# Side-chain changes in a minibinder against RNA polymerase subunit sigma-24

Target, sigma-24 from Amycolatopsis sp. BJA-103 (possibly a single domain): MKPVFEDFFRVELPRLIVFLVYQGAPSAAAEDAAQEAMVEAYRKWPEITTPRTWVRTVASRAWGRLLGSKGLPGELSNDAPHAAANAGPLEKVLQSEQHRDAIAAIQQLPARQRQVMAWTYDGFRPQEIAQILGITGDDVRANLYKARQTLRKTRGGAL

Starting minibinder, 64 residues: MLERLFRLIYKFKRGGNIDEVEEELDEVEEEVDEEGDEDDDDADLMRMLIRSLRRMLREAREAQ

The two are predicted to dock like this:
Amino acid sequence: MKPVFEDFFRVELPRLIVFLVYQGAPSAAAEDAAQEAMVEAYRKWPEITTPRTWVRTVASRAWGRLLGSKGLPGELSNDAPHAAANAGPLEKVLQSEQHRDAIAAIQQLPARQRQVMAWTYDGFRPQEIAQILGITGDDVRANLYKARQTLRKTRGGAL
Amino acid sequence: MLERLFRLIYKFKRGGNIDEVEEELDEVEEEVDEEGDEDDDDADLMRMLIRSLRRMLREAREAQ
């Protein structure tokens, strides 16, 4: 049985924002894409059967639309991290130097590897990720292996 | 309060009056600030939504 939407929102919004940041979204864009996905999830809540997958898919599409409209980074890049001393969900995660370093390292990976890592960190299993992304389980495992090798070389294997 | 914020965001996205949306957002933000403790996780989530809607409102005004 699904939780009530408000409980789902409280648990999943911070995770969804971080999920997009791992894939390269700036903080304001991640917040905006996550908000869009959650507003749509609220509207369609009775119809959604796999809400964790659903919001991540919708937020990823919203972020993809922002990428497709490239050339307007000034409108989205004026988010001041220092002003976020007023804590938000993302800023609590970013208070840890280990999390900041992990995000930077993952953002350097090829896009498919970042994608697979982001889903994995949110607790999805390789077979689930394969179904969601439309690739084979072996492809998922290969991307995870490559990502972890690269991160080990960069960070001494701590990731 | 969360439901009110979602309805307000939806109203804006459907072409609601920018001044009316901003006025109601101001009221909501005051209530969050009065009710919220600094360590209140719900208040932090609501402030994130408020911040996101204010960015949208600012962009909409600049497009006028």

The site is mostly helical. Binder helix 1 lies against the target's Phe5, Phe9, Val39 and Tyr42. Helix 3 crosses the target's Phe9, Leu13 and Pro14, with Arg10, Glu31, Asp32, Gln35 and Lys92 as polar neighbours.

Every structure and outcome here is predicted, and none comes from a binding measurement. Each trial starts from the best design so far, called the template, and is compared with it.

## Trial 1: Phe6 to Leu

The binder's Phe6, in helix 1, rests against the target's Phe5, Phe9, Met38, Val39 and Tyr42. Changing it to Leu gives a predicted gain, and Leu6 enters the template. It keeps Phe5, Val39 and Tyr42 but gives up the others, so the smaller side chain may simply sit more comfortably.

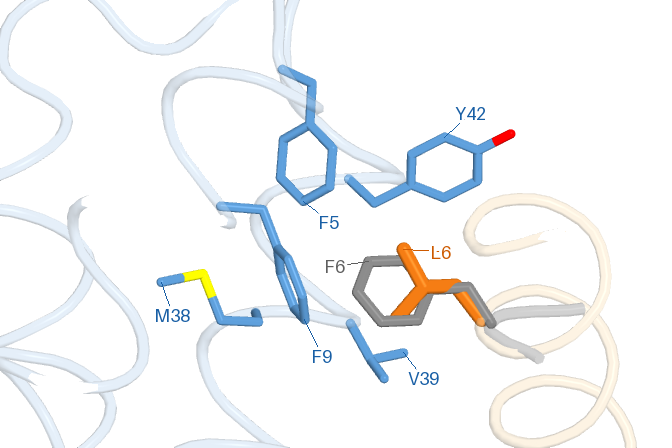
Phe6 to Leu, with the old side chain gray, the new one orange and target Phe5, Phe9, Met38, Val39 and Tyr42 blue. Here and below, any dashes link polar atoms that lie close in one sampled model; the text counts only contacts that most of the models share.

## Trial 2: Met48 to Glu

Met48, in binder helix 3, touches the target's Leu13, Ile17 and Glu31. Glu brings a large predicted loss, with no reliable bound arrangement. Putting a negative charge against hydrophobic residues, beside another acid, is probably costly.

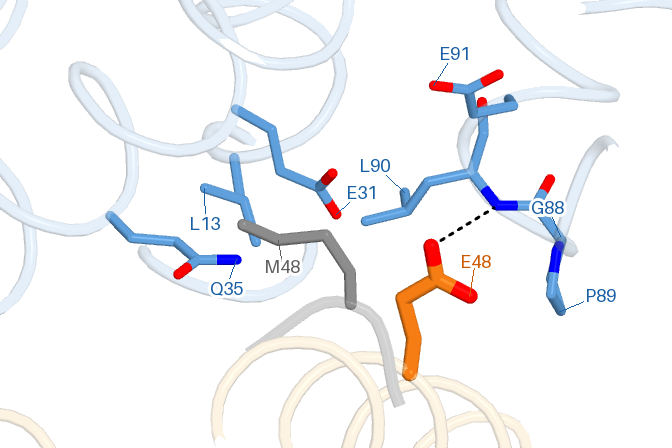
Met48 to Glu, near target Leu13, Glu31 and Pro89.

## Trial 3: Ser52 to Lys

One turn along, the binder's Ser52 hydrogen-bonds to target Asp32 and Gln35. The predicted loss with Lys is large, and the binder cannot be placed with confidence. Despite the nearby acids, there may be room only for a short side chain.

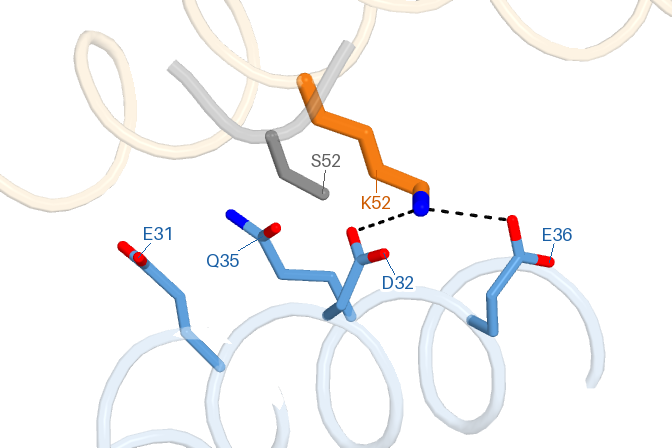
Ser52 to Lys, with target Glu31, Asp32, Gln35 and Glu36.

## Trial 4: Glu3 to Ile and Met48 to Phe

Binder Glu3 leans on and hydrogen-bonds to target Tyr42, close to the like-charged Glu6, while Met48 meets target Leu13, Ile17 and Glu31. Together the changes produce a large predicted loss and leave the docking uncertain. A rigid ring may fit poorly where Met can bend, but either change could be responsible.

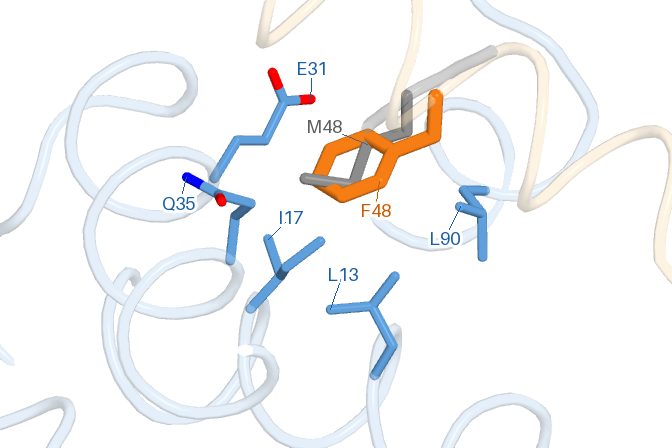
Met48 to Phe, among target Leu13, Ile17 and Glu31.

## Trial 5: Arg55 to Tyr

Arg55, on binder helix 3, lies over target Ala28 and forms salt bridges with Glu31 and Asp32. A large predicted loss follows the change to Tyr. No dependable complex emerges, plausibly because a neutral ring cannot replace the charge pairing with this acidic patch.

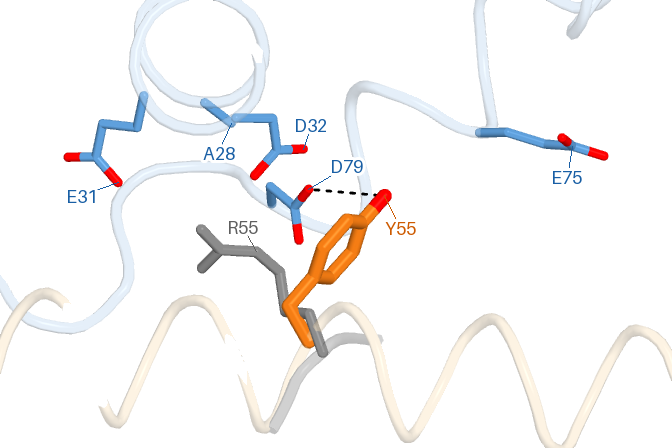
Arg55 to Tyr, beside target Ala28, Glu31 and Asp32.

## Trial 6: Leu49 to Val

In the middle of helix 3, binder Leu49 contacts target Phe9 and Gln35. Shortening it to Val causes a large predicted loss. Val keeps these partners, but binder Met48 leaves target Leu13 and binder Ser52 no longer nestles against Gln35. New contacts, including a salt bridge from binder Lys13 to target Glu36, do not compensate. Val's shorter reach and lower helix propensity may unsettle its neighbours.

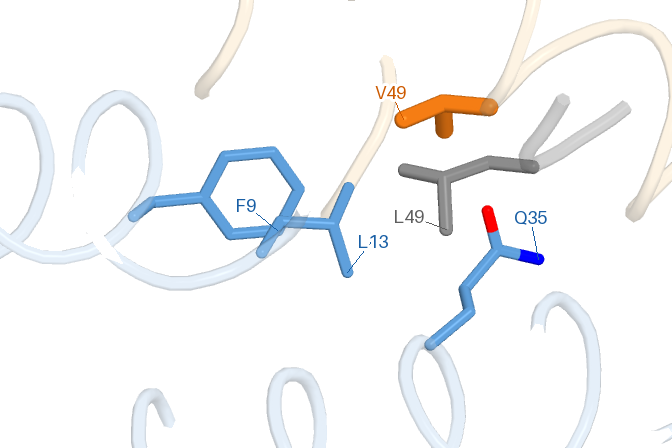
Leu49 to Val, with target Phe9, Leu13 and Gln35.

## Trial 7: Ile9 to Met

Ile9, in binder helix 1, sits against target Gln35 and Val39. Met comes out as a large predicted loss, without a trustworthy pose to inspect. The compact, branched shape of Ile may matter as much as its hydrophobicity.

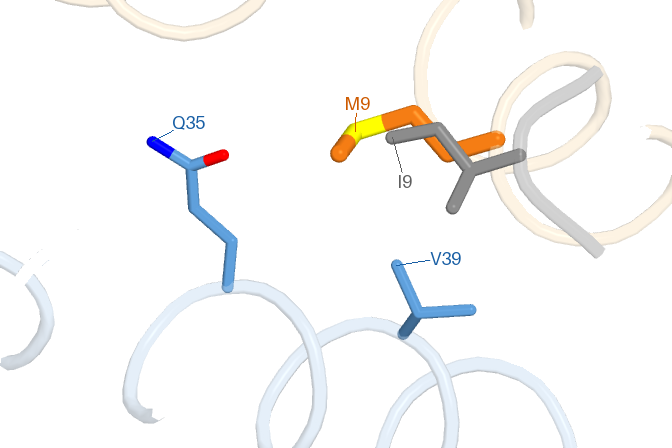
Ile9 to Met, next to target Gln35 and Val39.

## Trial 8: Asn17 to Asp and Asp41 to Glu

The binder's loop residue Asn17 has no lasting target contact, while Asp41 in helix 3 pairs with target Lys92. The prediction is essentially unchanged, so the template stays. Neither new residue holds a target contact, which suggests the Asp41 salt bridge is dispensable here.

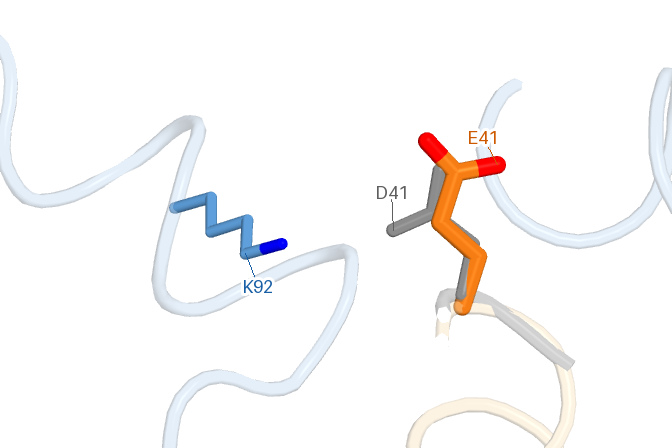
Asp41 to Glu, with target Lys92.

## Trial 9: Leu45 to Met

Binder Leu45, in helix 3, covers target Phe9, Arg10, Leu13, Pro14 and Pro89. Met yields a predicted gain and is carried forward. It keeps all but Pro89. Elsewhere, binder Asp44 reaches target Gly88, and binder Arg51 meets Asn86 and hydrogen-bonds to the Ala87 backbone, although Met48 loses target Ile17. The flexible Met may let the helix settle better.

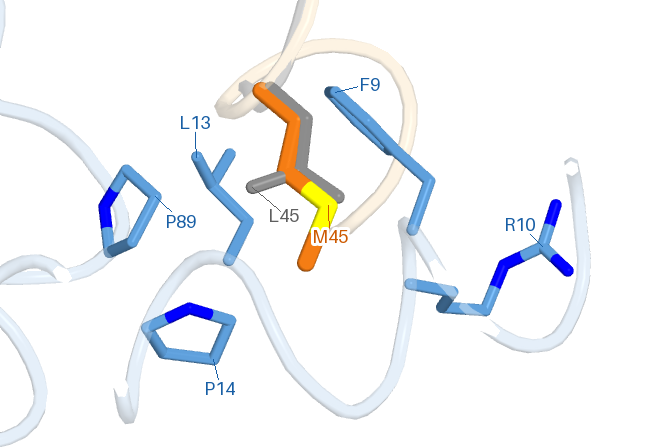
Leu45 to Met, with target Phe9, Arg10, Leu13, Pro14 and Pro89.

## Trial 10: Asp44 to Glu

The binder's Asp44 now touches Gly88 in a target loop. Lengthening it to Glu results in a predicted loss. Glu forms a salt bridge with target Lys92, but binder Arg51 loses Asn86 and Ala87. The new charge pair may be worth less than the fit against the loop.

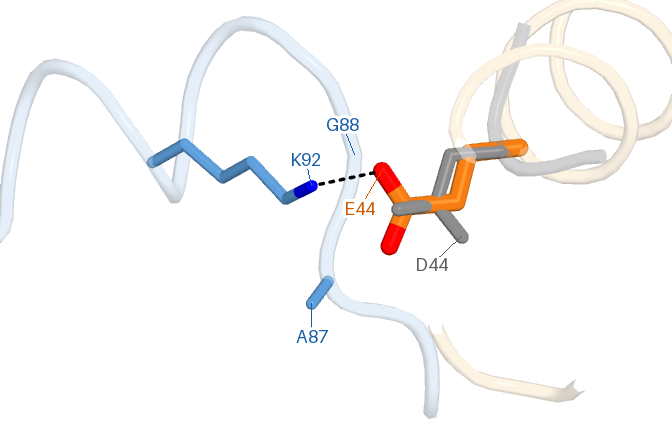
Asp44 to Glu, near target Ala87, Gly88 and Lys92.

## Trial 11: Glu3 to Lys

Near the start of helix 1, binder Glu3 rests on target Tyr42. Reversing its charge makes no appreciable predicted difference, and the template keeps Glu. Lys retains Tyr42 and adds a salt bridge to target Glu6, perhaps too exposed to water to contribute much.

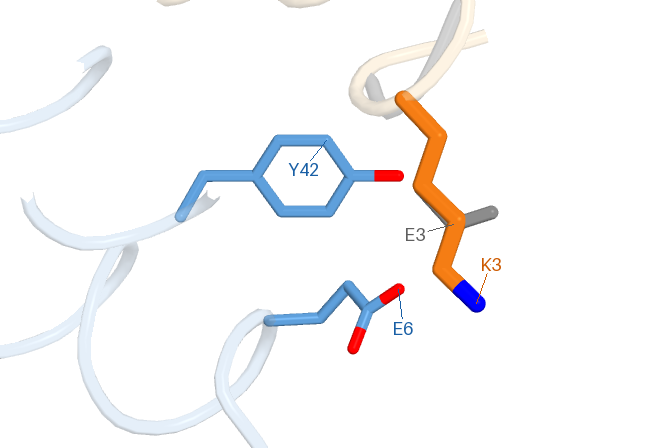
Glu3 to Lys, with target Glu6 and Tyr42.

## Trial 12: Asp42 to Met and Met56 to Gln

On binder helix 3, Asp42 forms a salt bridge with target Arg10, and Met56 only grazes target Gln35. The pair delivers a predicted gain, and both join the template. Met42 lies against target Glu6, Phe9 and Arg10, while Gln56 and the Leu49 backbone hydrogen-bond to Gln35. Binder Met48 regains Ile17, though contacts with target Ala87 and Gly88 lapse. Added nonpolar packing and better hydrogen bonding could each help, and this trial cannot separate them.

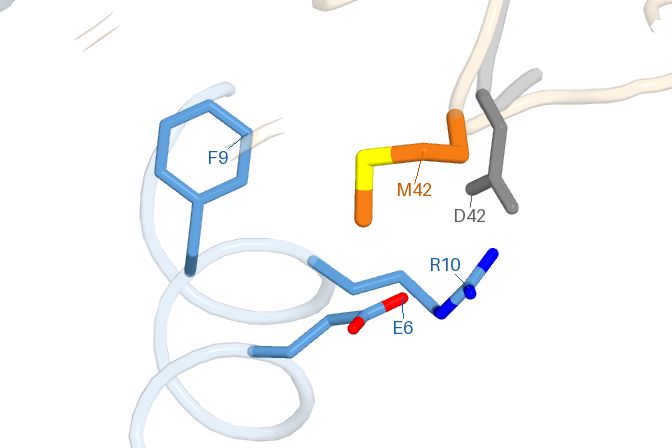
Asp42 to Met, beside target Glu6, Phe9 and Arg10.

## Trial 13: Arg7 to Glu

Arg7, in binder helix 1, hydrogen-bonds to target Tyr42. With Glu the prediction stays level, and the change is not kept. Glu also bonds to Tyr42 and pairs with target Arg43, but binder Tyr10 loses its hydrogen bond to that arginine, so the effects may cancel.

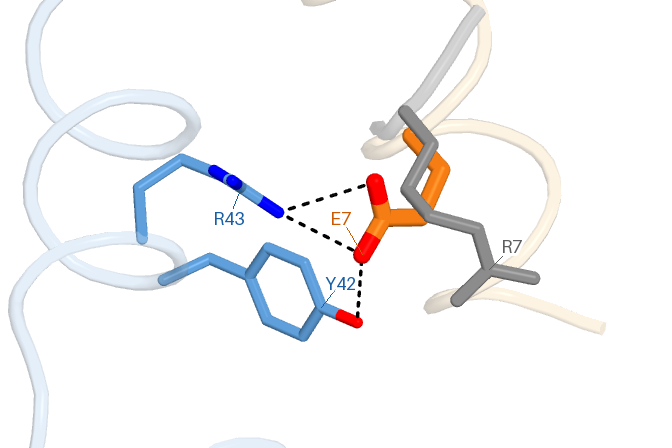
Arg7 to Glu, with target Tyr42 and Arg43.

## Trial 14: Glu3 to Lys and Glu59 to Arg

Binder Glu3 touches target Tyr42, while Glu59, late in helix 3, has no regular target partner. Neither a gain nor a loss is predicted, and the template stands. Lys3 stays on Tyr42, Arg59 pairs with target Asp32, and binder Asp39 pairs with target Arg10. Extra salt bridges at the rim again seem to add little.

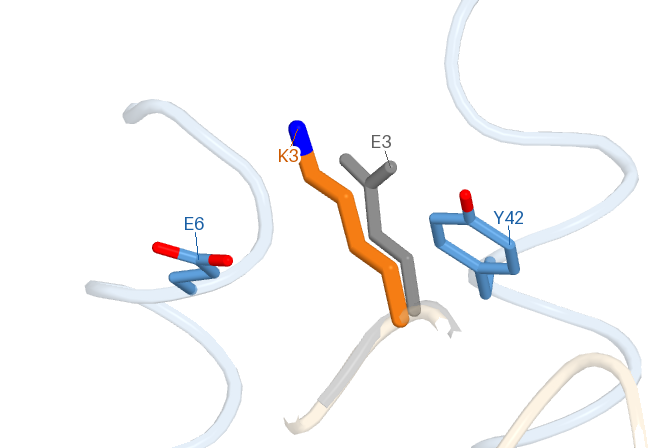
Glu3 to Lys, alongside target Glu6 and Tyr42.

## Trial 15: Leu6 to Tyr

The binder's Leu6 contacts target Phe5, Val39 and Tyr42. Tyr leads to a large predicted loss. It keeps those partners and adds Phe9, but binder Arg7 loses its bond to Tyr42 and binder Tyr10 comes off Val39. Since Phe also trails Leu, an aromatic ring probably crowds this spot, and the hydroxyl may be costly to bury.

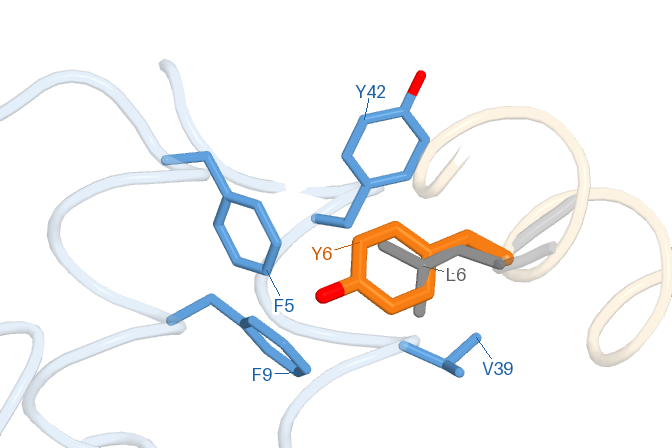
Leu6 to Tyr, among target Phe5, Phe9, Val39 and Tyr42.

## Trial 16: Met42 to Glu

Binder Met42 lies against target Glu6, Phe9 and Arg10. The change to Glu is a predicted loss. Glu makes only a salt bridge to Arg10, binder Glu3 ends up near the like-charged Glu6, and the Leu49 backbone bond to target Gln35 disappears. Nonpolar packing appears to suit position 42 better than charge pairing, though the contribution of Gln56 remains unknown.

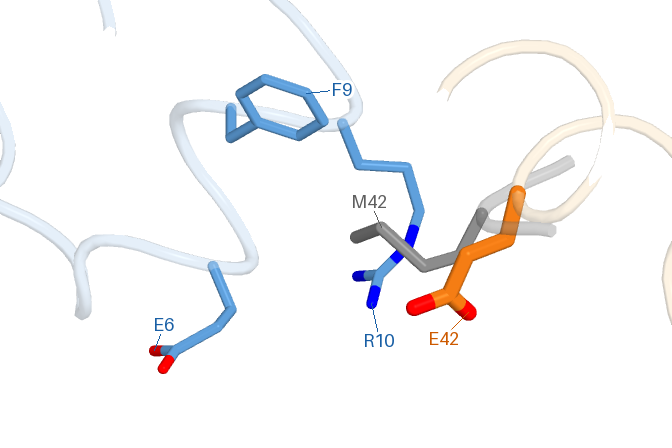
Met42 to Glu, with target Glu6, Phe9 and Arg10.

## The final design

The best design is the template from trial 12, a large predicted gain over the start with a confidently modelled interface. It carries Phe6 to Leu, Asp42 to Met, Leu45 to Met and Met56 to Gln.

Final sequence: MLERLLRLIYKFKRGGNIDEVEEELDEVEEEVDEEGDEDDDMADMMRMLIRSLRRQLREAREAQ

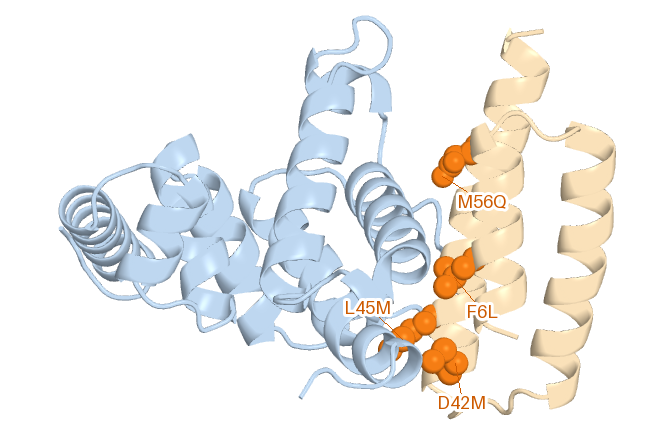
The final complex, with the target pale blue, the binder pale orange and side chains that differ from the start as orange spheres.

## What this target wants from a binder

The predictions favor nonaromatic, hydrophobic side chains of particular shapes at the centre of the interface. On binder helix 1, these are Leu6 and Ile9, around target Val39. On helix 3, they are Met42, Met45, Met48 and Leu49, across the patch around target Phe9 and Leu13. Beside this core, the predictions favor a small, polar Ser52 facing target Asp32 and Gln35, and a positive Arg55 facing Glu31 and Asp32. Binder Gln56 also bonds to Gln35, but is never tested alone.

They argue against aromatic rings at binder position 6, acids at 42 or 48, Lys at 52 and Tyr at 55. Even the conservative changes Ile9 to Met, Asp44 to Glu and Leu49 to Val bring predicted losses. Added salt bridges at the edge offer no predicted gain, so the fit of the core appears to deserve attention first.